The target is an HTH arsR-type domain-containing protein.

Target sequence: MSSTESPDLTRMRQSADEAGRLLKALGNPDRLLLLCLLSQGESHVGGLEERLGIGQPTLSQQLGVLRREGLVETRKDGKQVYYRISSPQALAVIQTLYRLYCAEDGQ

Starting binder sequence: SKKEREKMMKPIIKAAVMKEFGKHLKAGNGLLASLLAGMSDKKRDALADEIAQIFVEVAKKNQ

Computed backbone of the complex, before any changes:
């Protein structure tokens, strides 16, 4: 266990990196709102634009960042591209923030 | 052991989370920064703890 980089240390470093990258991605207000909306179900780009008021090209840019970070994934249904949260950790963190945010407001 | 590994993982992940919280608070920009700034130190610590636990639970399932 006390080698330069054991399997356990590698796993711990990877988990810490994933947590840090998620929180860094959540720093952008558009990305946080996108993840909050997608936590409630998948949506195509038009639906996200309408509900959040985020225009193009900003919406596509932020969705691209989320996709590259492995936080969302896409599926095609006809001409529409639907986005959904693909990371169980990201989903759980967003749900946690919802609970704490609502508790803060309701107190 | 597995149990000792799990005990070591959470503090490491929590430290990374707390570091990112600090960066957001210092920048003072965005929705997450505003949410964190509105929390007491105790509430921020509890949030970091809960987030770290999420990642520990995923790692447990992958072993």
């Amino acid at each position: 266990m006390s080698s330069t980089e054991s399997p356990d240390l590698t796993r711990m470093r990877q988990s810490a990196d994933e947590a840090g990258r998620l929180l860094k991605a959540l720093g952008n207000p558009d990305r946080l709102l996108l993840l909050c909306l997608l936590s409630q179900g998948e949506s195509h780009v038009g639906g996200l634009e309408e509900r959040l008021g985020i225009g193009q090209p900003t919406l596509s840019q932020q969705l691209g960042v989320l996709r590259r970070e492995g936080l969302v994934e896409t599926r095609k249904d006809g001409k529409q591209v639907y986005y959904r949260i693909s990371s169980p950790q990201a989903l759980a963190v967003i749900q946690t923030l919802y609970r704490l945010y609502c508790a803060e407001d309701g107190q | 052991s597995k149990k000792e590994r799990e005990k070591m993982m959470k503090p490491i992940i929590k430290a990374a989370v707390m570091k990112e919280f600090g960066k957001h608070l210092k920048a003072g920009n965005g929705l997450l920064a505003s949410l964190l700034a509105g929390m007491s130190d105790k509430k921020r610590d509890a949030l970091a703890d809960e987030i770290a636990q999420i990642f520990v639970e995923v790692a447990k399932k992958n072993q």

All structures and outcomes here are computed predictions, with no affinity measurements behind them.

Round 1 introduces p.Glu20Trp, p.Phe21Glu and p.Leu32Gln, which are predicted to destabilize the complex strongly. In the starting design, our reference, binder Glu20 and Phe21 in helix 1 lie against target Leu23, while binder Leu32 in helix 2 meets target Leu26. The variant cannot be placed reliably. Polar groups facing these leucines are a plausible cause, though the bulky tryptophan may contribute.

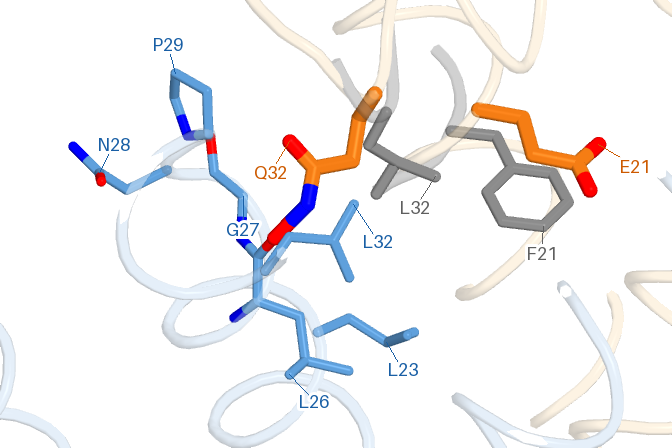
Binder p.Leu32Gln and p.Phe21Glu near target Leu23 and Leu26, with old side chains gray, new ones orange and target residues blue. These views use one predicted model apiece and draw its polar contacts as dashes; the description keeps to bonds found in a majority of the models.

Round 2 combines p.Asn29Asp, p.Leu31Met and p.Ile54Leu, and the prediction is severe destabilization. Binder Asn29, in a loop, only grazes target Gly27, but binder Leu31 contacts target Leu32 and Leu33, and binder Ile54 in helix 3 sits against target Gln89, Ala92 and Val93. No dependable arrangement emerges. Both hydrophobic substitutions keep their chemistry, so shape, or the new loop charge, may matter.

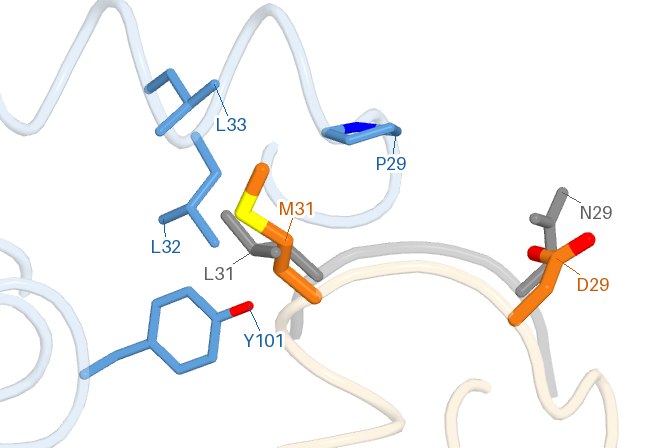
Binder p.Leu31Met and p.Asn29Asp near target Pro29, Leu32 and Leu33.

In round 3, p.Ser34Ala and p.Phe55Tyr are predicted to leave stability essentially unchanged. Binder position 34 has no lasting target contact either way. Tyr55 keeps the phenylalanine's contacts with target Glu18, Ala19 and Gln89, trading Leu22 for Ser15, and binder Glu50 gains a hydrogen bond to target Thr96. The hydroxyl seems tolerable in these partly polar surroundings, but the reference stays.

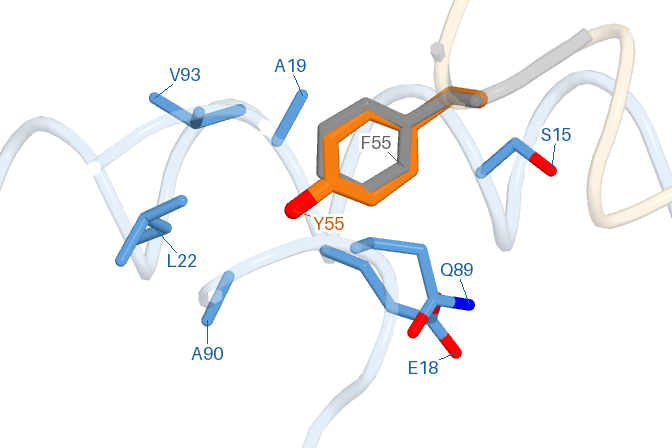
Binder p.Phe55Tyr among target Ser15, Glu18, Ala19, Leu22 and Gln89.

Round 4 pairs p.Leu32Asn with p.Ala59Lys, and a large loss of stability is predicted. The binder's position becomes uncertain. Asparagine is a poor replacement for the leucine facing target Leu26, echoing round 1, although lysine could also crowd the spot where binder Ala59 brushes target Ser15.

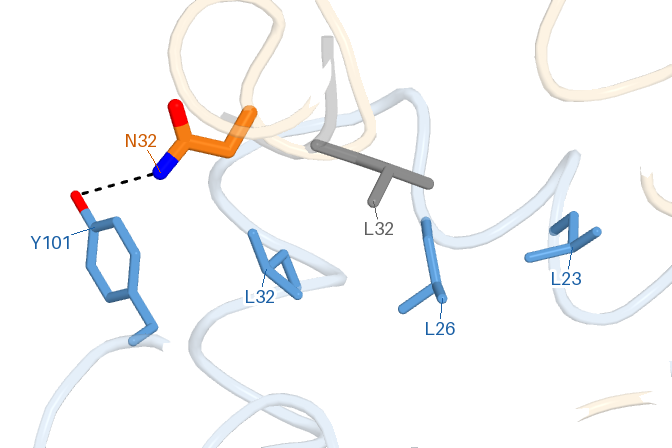
Binder p.Leu32Asn near target Leu23, Leu26 and Leu32.

Round 5 brings p.Glu20Gly, p.Leu31Gln and p.Glu50Phe, predicted to destabilize the complex greatly. With no trustworthy placement, we can only consider what is removed: the binder side chain lying along target Gly20 and Leu23, a hydrophobic partner for target Leu32 and Leu33, and binder Glu50's salt bridge with target Arg99. Any of these could matter.

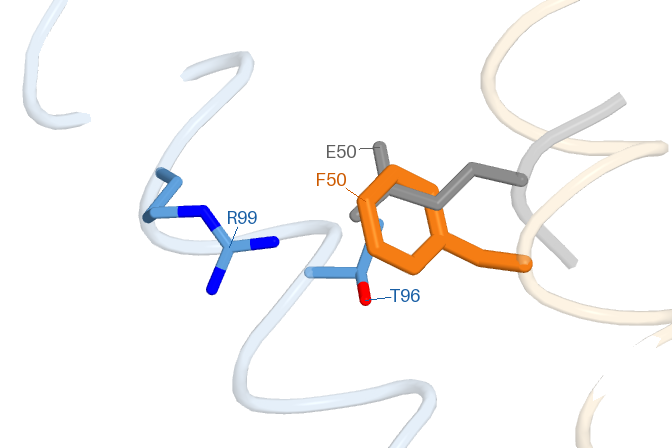
Binder p.Glu50Phe beside target Thr96 and Arg99.

For round 6, p.Leu47Ala and p.Phe55Leu give a predicted steep fall in stability. Both shrink helix 3 side chains: binder Leu47 covers target Leu97 and Leu100, and binder Phe55 spans target Glu18, Ala19, Leu22 and Gln89. The variant finds no convincing fit, perhaps because the smaller residues leave these surfaces underfilled.

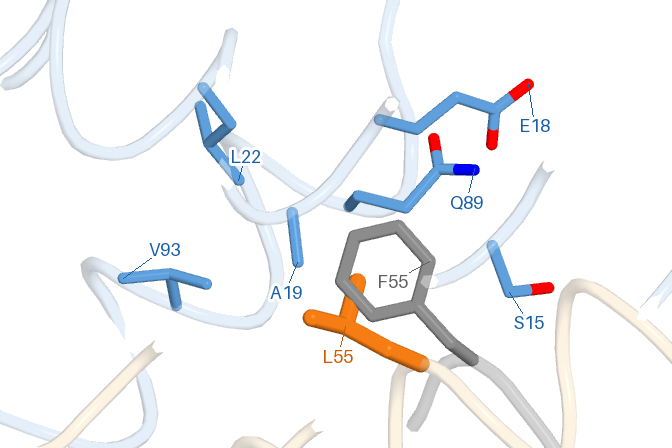
Binder p.Phe55Leu near target Glu18, Ala19, Leu22 and Gln89.

Round 7 joins p.Ile13Lys, p.Leu35Asn and p.Phe55Tyr, and the complex is predicted to be strongly destabilized. Its geometry is left unresolved. Since tyrosine is tolerated in round 3, suspicion falls on the other substitutions, which put a charge where binder Ile13 meets target Ser15 and a small amide where binder Leu35 meets target Tyr101.

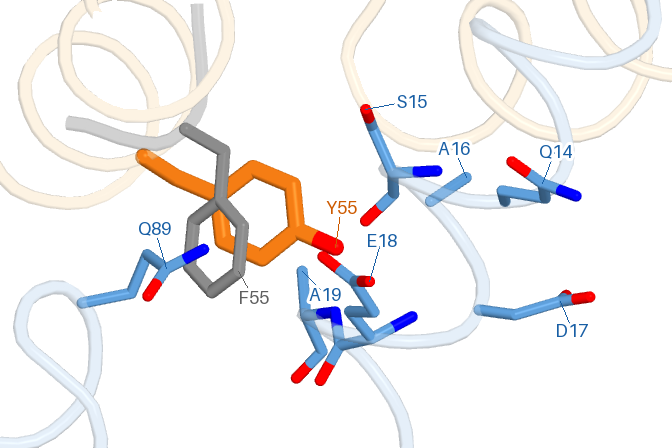
Binder p.Phe55Tyr, with the variant overlaid on the earlier design's pose, near target Ser15, Glu18, Ala19 and Gln89.

In round 8, p.Ala16Lys, p.Ile54Val and p.Ala59Met are predicted to destabilize the complex sharply. No reliable docking results. Binder Ala16 faces the target's own Ala16, where a lysine may not fit. Valine also offers less surface to target Ala92 and Val93, and methionine adds bulk near target Ser15.

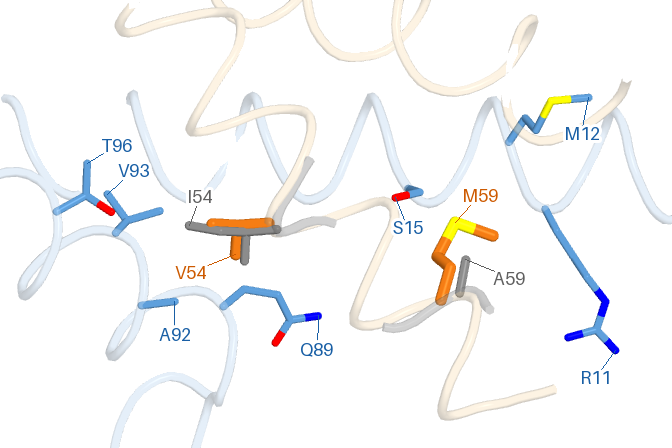
Binder p.Ile54Val and p.Ala59Met near target Ser15, Gln89, Ala92 and Val93.

Round 9 combines p.Ile13Val, p.His24Leu and p.Phe55Tyr, which are predicted to stabilize the complex greatly. Binder Val13 still meets target Ser15, and Tyr55 makes the contacts seen in round 3. Binder Leu24 gives up the histidine's hydrogen bond to the backbone of target Leu23 and only skims Leu23 and Gly27. These contacts do not explain the gain. Tyrosine brought no clear benefit earlier, so position 13, position 24 or the combination is probably responsible. All three substitutions enter the new reference.

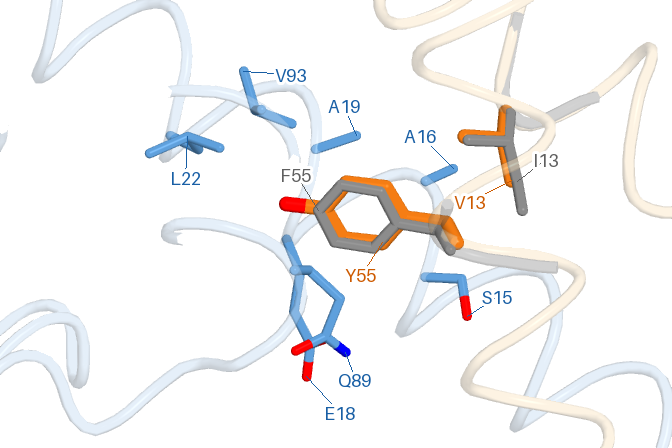
Binder p.Phe55Tyr and p.Ile13Val near target Ser15, Ala16, Glu18 and Ala19.

Round 10 tries p.Met9Ile and p.Leu31Ile, with destabilization predicted. Binder Ile9 retains the contact with target Met12, and Ile31 reaches beyond target Leu32 to Pro29, Leu33 and Tyr101. However, binder Leu35 loses target Tyr101, and binder Tyr55 loses target Ser15. Extra contacts at one position may come at the expense of others.

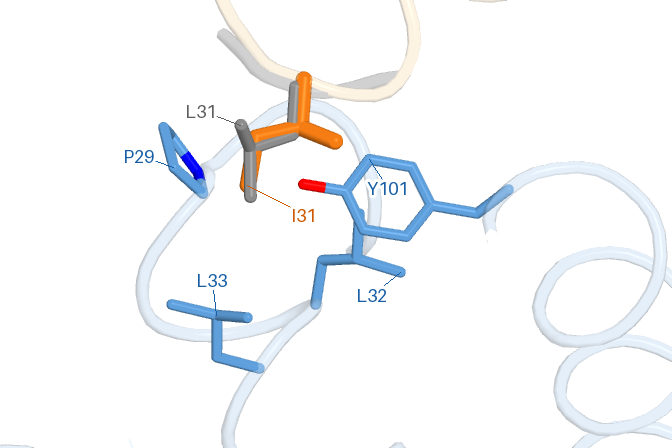
Binder p.Leu31Ile among target Pro29, Leu32, Leu33 and Tyr101.

Round 11 makes p.Arg5Pro and p.Leu35Met, and the pair is predicted to stabilize the complex. Binder Pro5 still touches target Asp8, though the salt bridge is gone; proline is often tolerated near the start of a helix. Binder Met35 keeps target Tyr101, which binder Leu31 now also reaches. Flexible methionine may let helix 2 settle around that ring, but its effect cannot be separated from proline's. Both are carried into the reference.

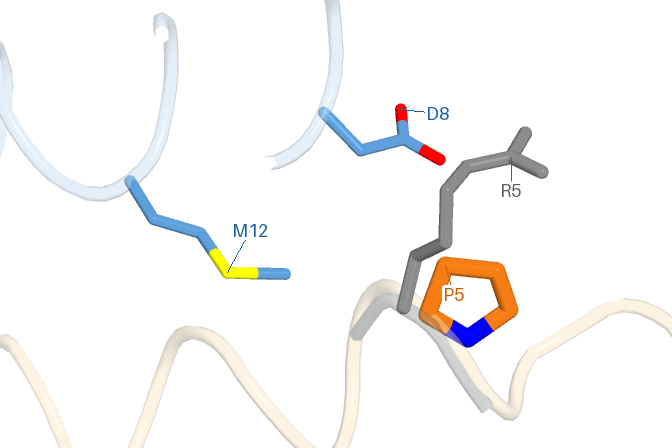
Binder p.Arg5Pro near target Asp8 and Met12.

In round 12, p.Ile12Ser, p.Val13Ile and p.Leu32Phe are predicted to cause major destabilization. Binder Ile13 adds target Ala16 to its contacts, and binder Phe32 adds target Leu23 to Leu26 and Leu97. Binder Ser12 still touches target Met12, but with little hydrophobic surface, while binder Met8 loses that methionine and binder Met9 loses target Arg11. A looser helix 1 may outweigh the additions.

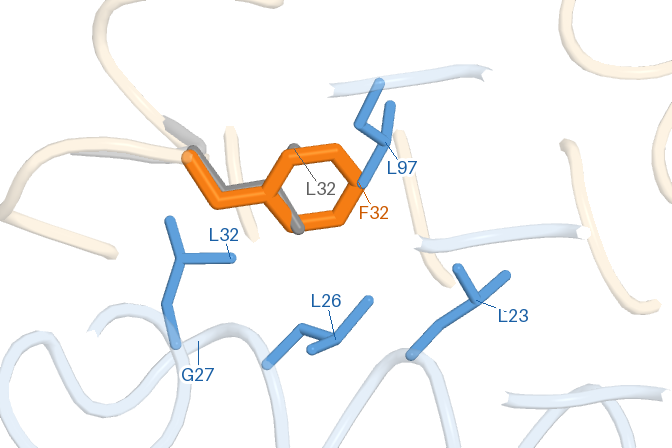
Binder p.Leu32Phe near target Leu23, Leu26 and Leu97.

Round 13 introduces p.Lys7Arg and p.Ser34Ala, and predicted stability stays about the same. Neither binder position holds a steady target contact before or after, which fits the neutral result. The reference is kept.

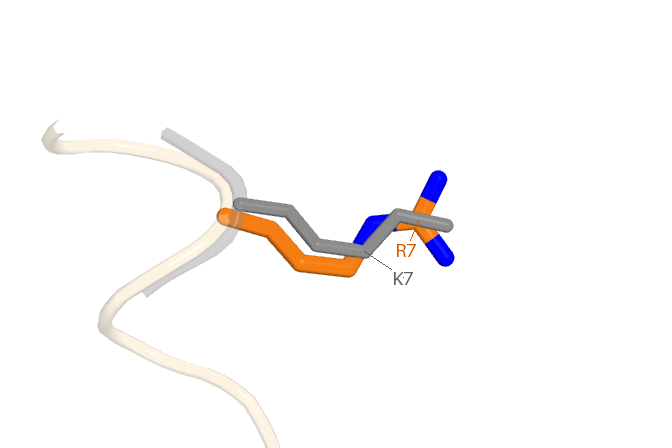
Binder p.Lys7Arg, with no target residue close enough to be drawn.

With p.Glu20Tyr and p.Leu31Phe, round 14 is predicted to destabilize the complex heavily. Aromatic rings replace the binder side chains that meet target Leu23 and, at position 31, target Leu32 and Tyr101. The binder has no well-defined placement, possibly because one or both rings are too bulky.

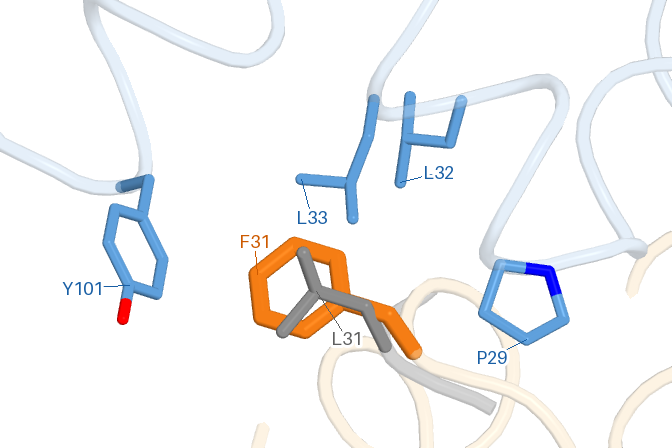
Binder p.Leu31Phe near target Leu32, Leu33 and Tyr101.

Round 15 pairs p.Met9Gln with p.Ile54Trp, and strong destabilization is the prediction. The modelled arrangement is unreliable. Glutamine makes the binder surface facing target Arg11 and Met12 more polar, and tryptophan may overfill the site at target Gln89, Ala92 and Val93. With leucine and valine also appearing only in poorer variants, binder position 54 may be selective about shape.

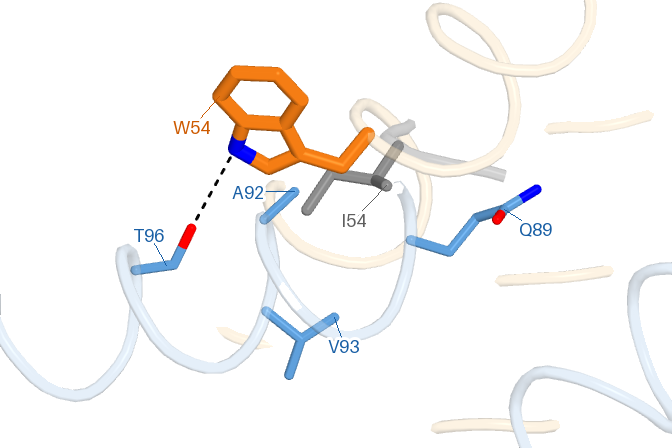
Binder p.Ile54Trp near target Gln89, Ala92 and Val93.

In round 16, p.Glu20Arg and p.Ile51Val are predicted to destabilize the complex markedly. Binder Arg20 keeps target Leu23 but also meets target Lys24, bringing positive charges together. Binder Val51 still reaches target Val93 with a smaller side chain, and binder Leu31 loses target Tyr101. Repulsion, looser packing or both could be responsible.

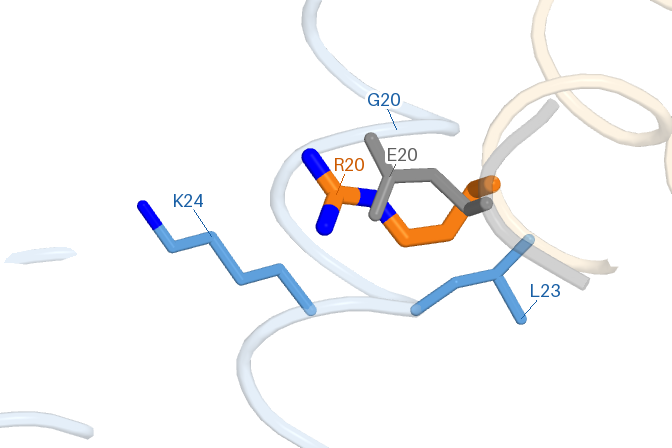
Binder p.Glu20Arg near target Gly20, Leu23 and Lys24.

The best design is the reference from round 11, carrying p.Arg5Pro, p.Ile13Val, p.His24Leu, p.Leu35Met and p.Phe55Tyr. It is predicted to form a much more stable complex than the starting design, with a confidently modelled interface.

Final binder sequence: SKKEPEKMMKPIVKAAVMKEFGKLLKAGNGLLASMLAGMSDKKRDALADEIAQIYVEVAKKNQ

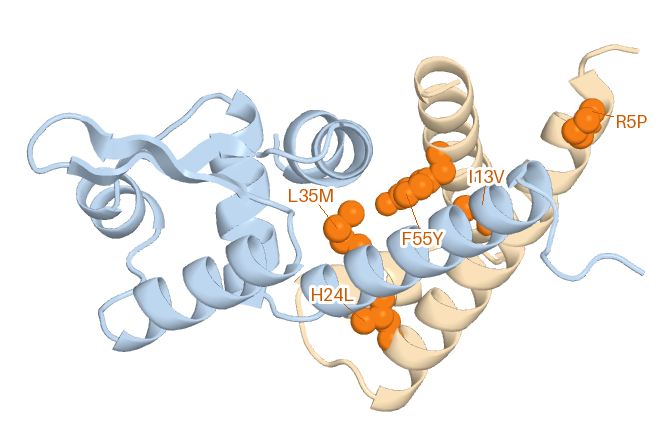
The whole final complex, with the target pale blue, the binder pale orange and side chains that differ from the start as orange spheres.

The predictions favor a largely hydrophobic, closely fitted surface across all three binder helices. In helix 1, Met8, Met9 and Ile12 gather around target Met12, compact Val13 and Ala16 face target Ser15 and Ala16, and Val17, Glu20 and Phe21 cover target Leu23. In helix 2, aliphatic Leu31, Leu32 and Met35 together meet target Leu26, Leu32, Leu97 and Tyr101. In helix 3, Leu47, Ile51 and Ile54 follow the target from Gln89 to Leu100, acidic Glu50 pairs with target Arg99, and an aromatic ring at position 55 lies against target Glu18 and Ala19.

The predictions disfavor polar or charged replacements for the hydrophobic contacts, smaller side chains in helix 3, and large rings at binder positions 20, 31 and 54. Every variant replacing binder Glu20, Leu31, Leu32 or Ile54 fares worse. Because substitutions always come in groups, these preferences remain inferences about each position.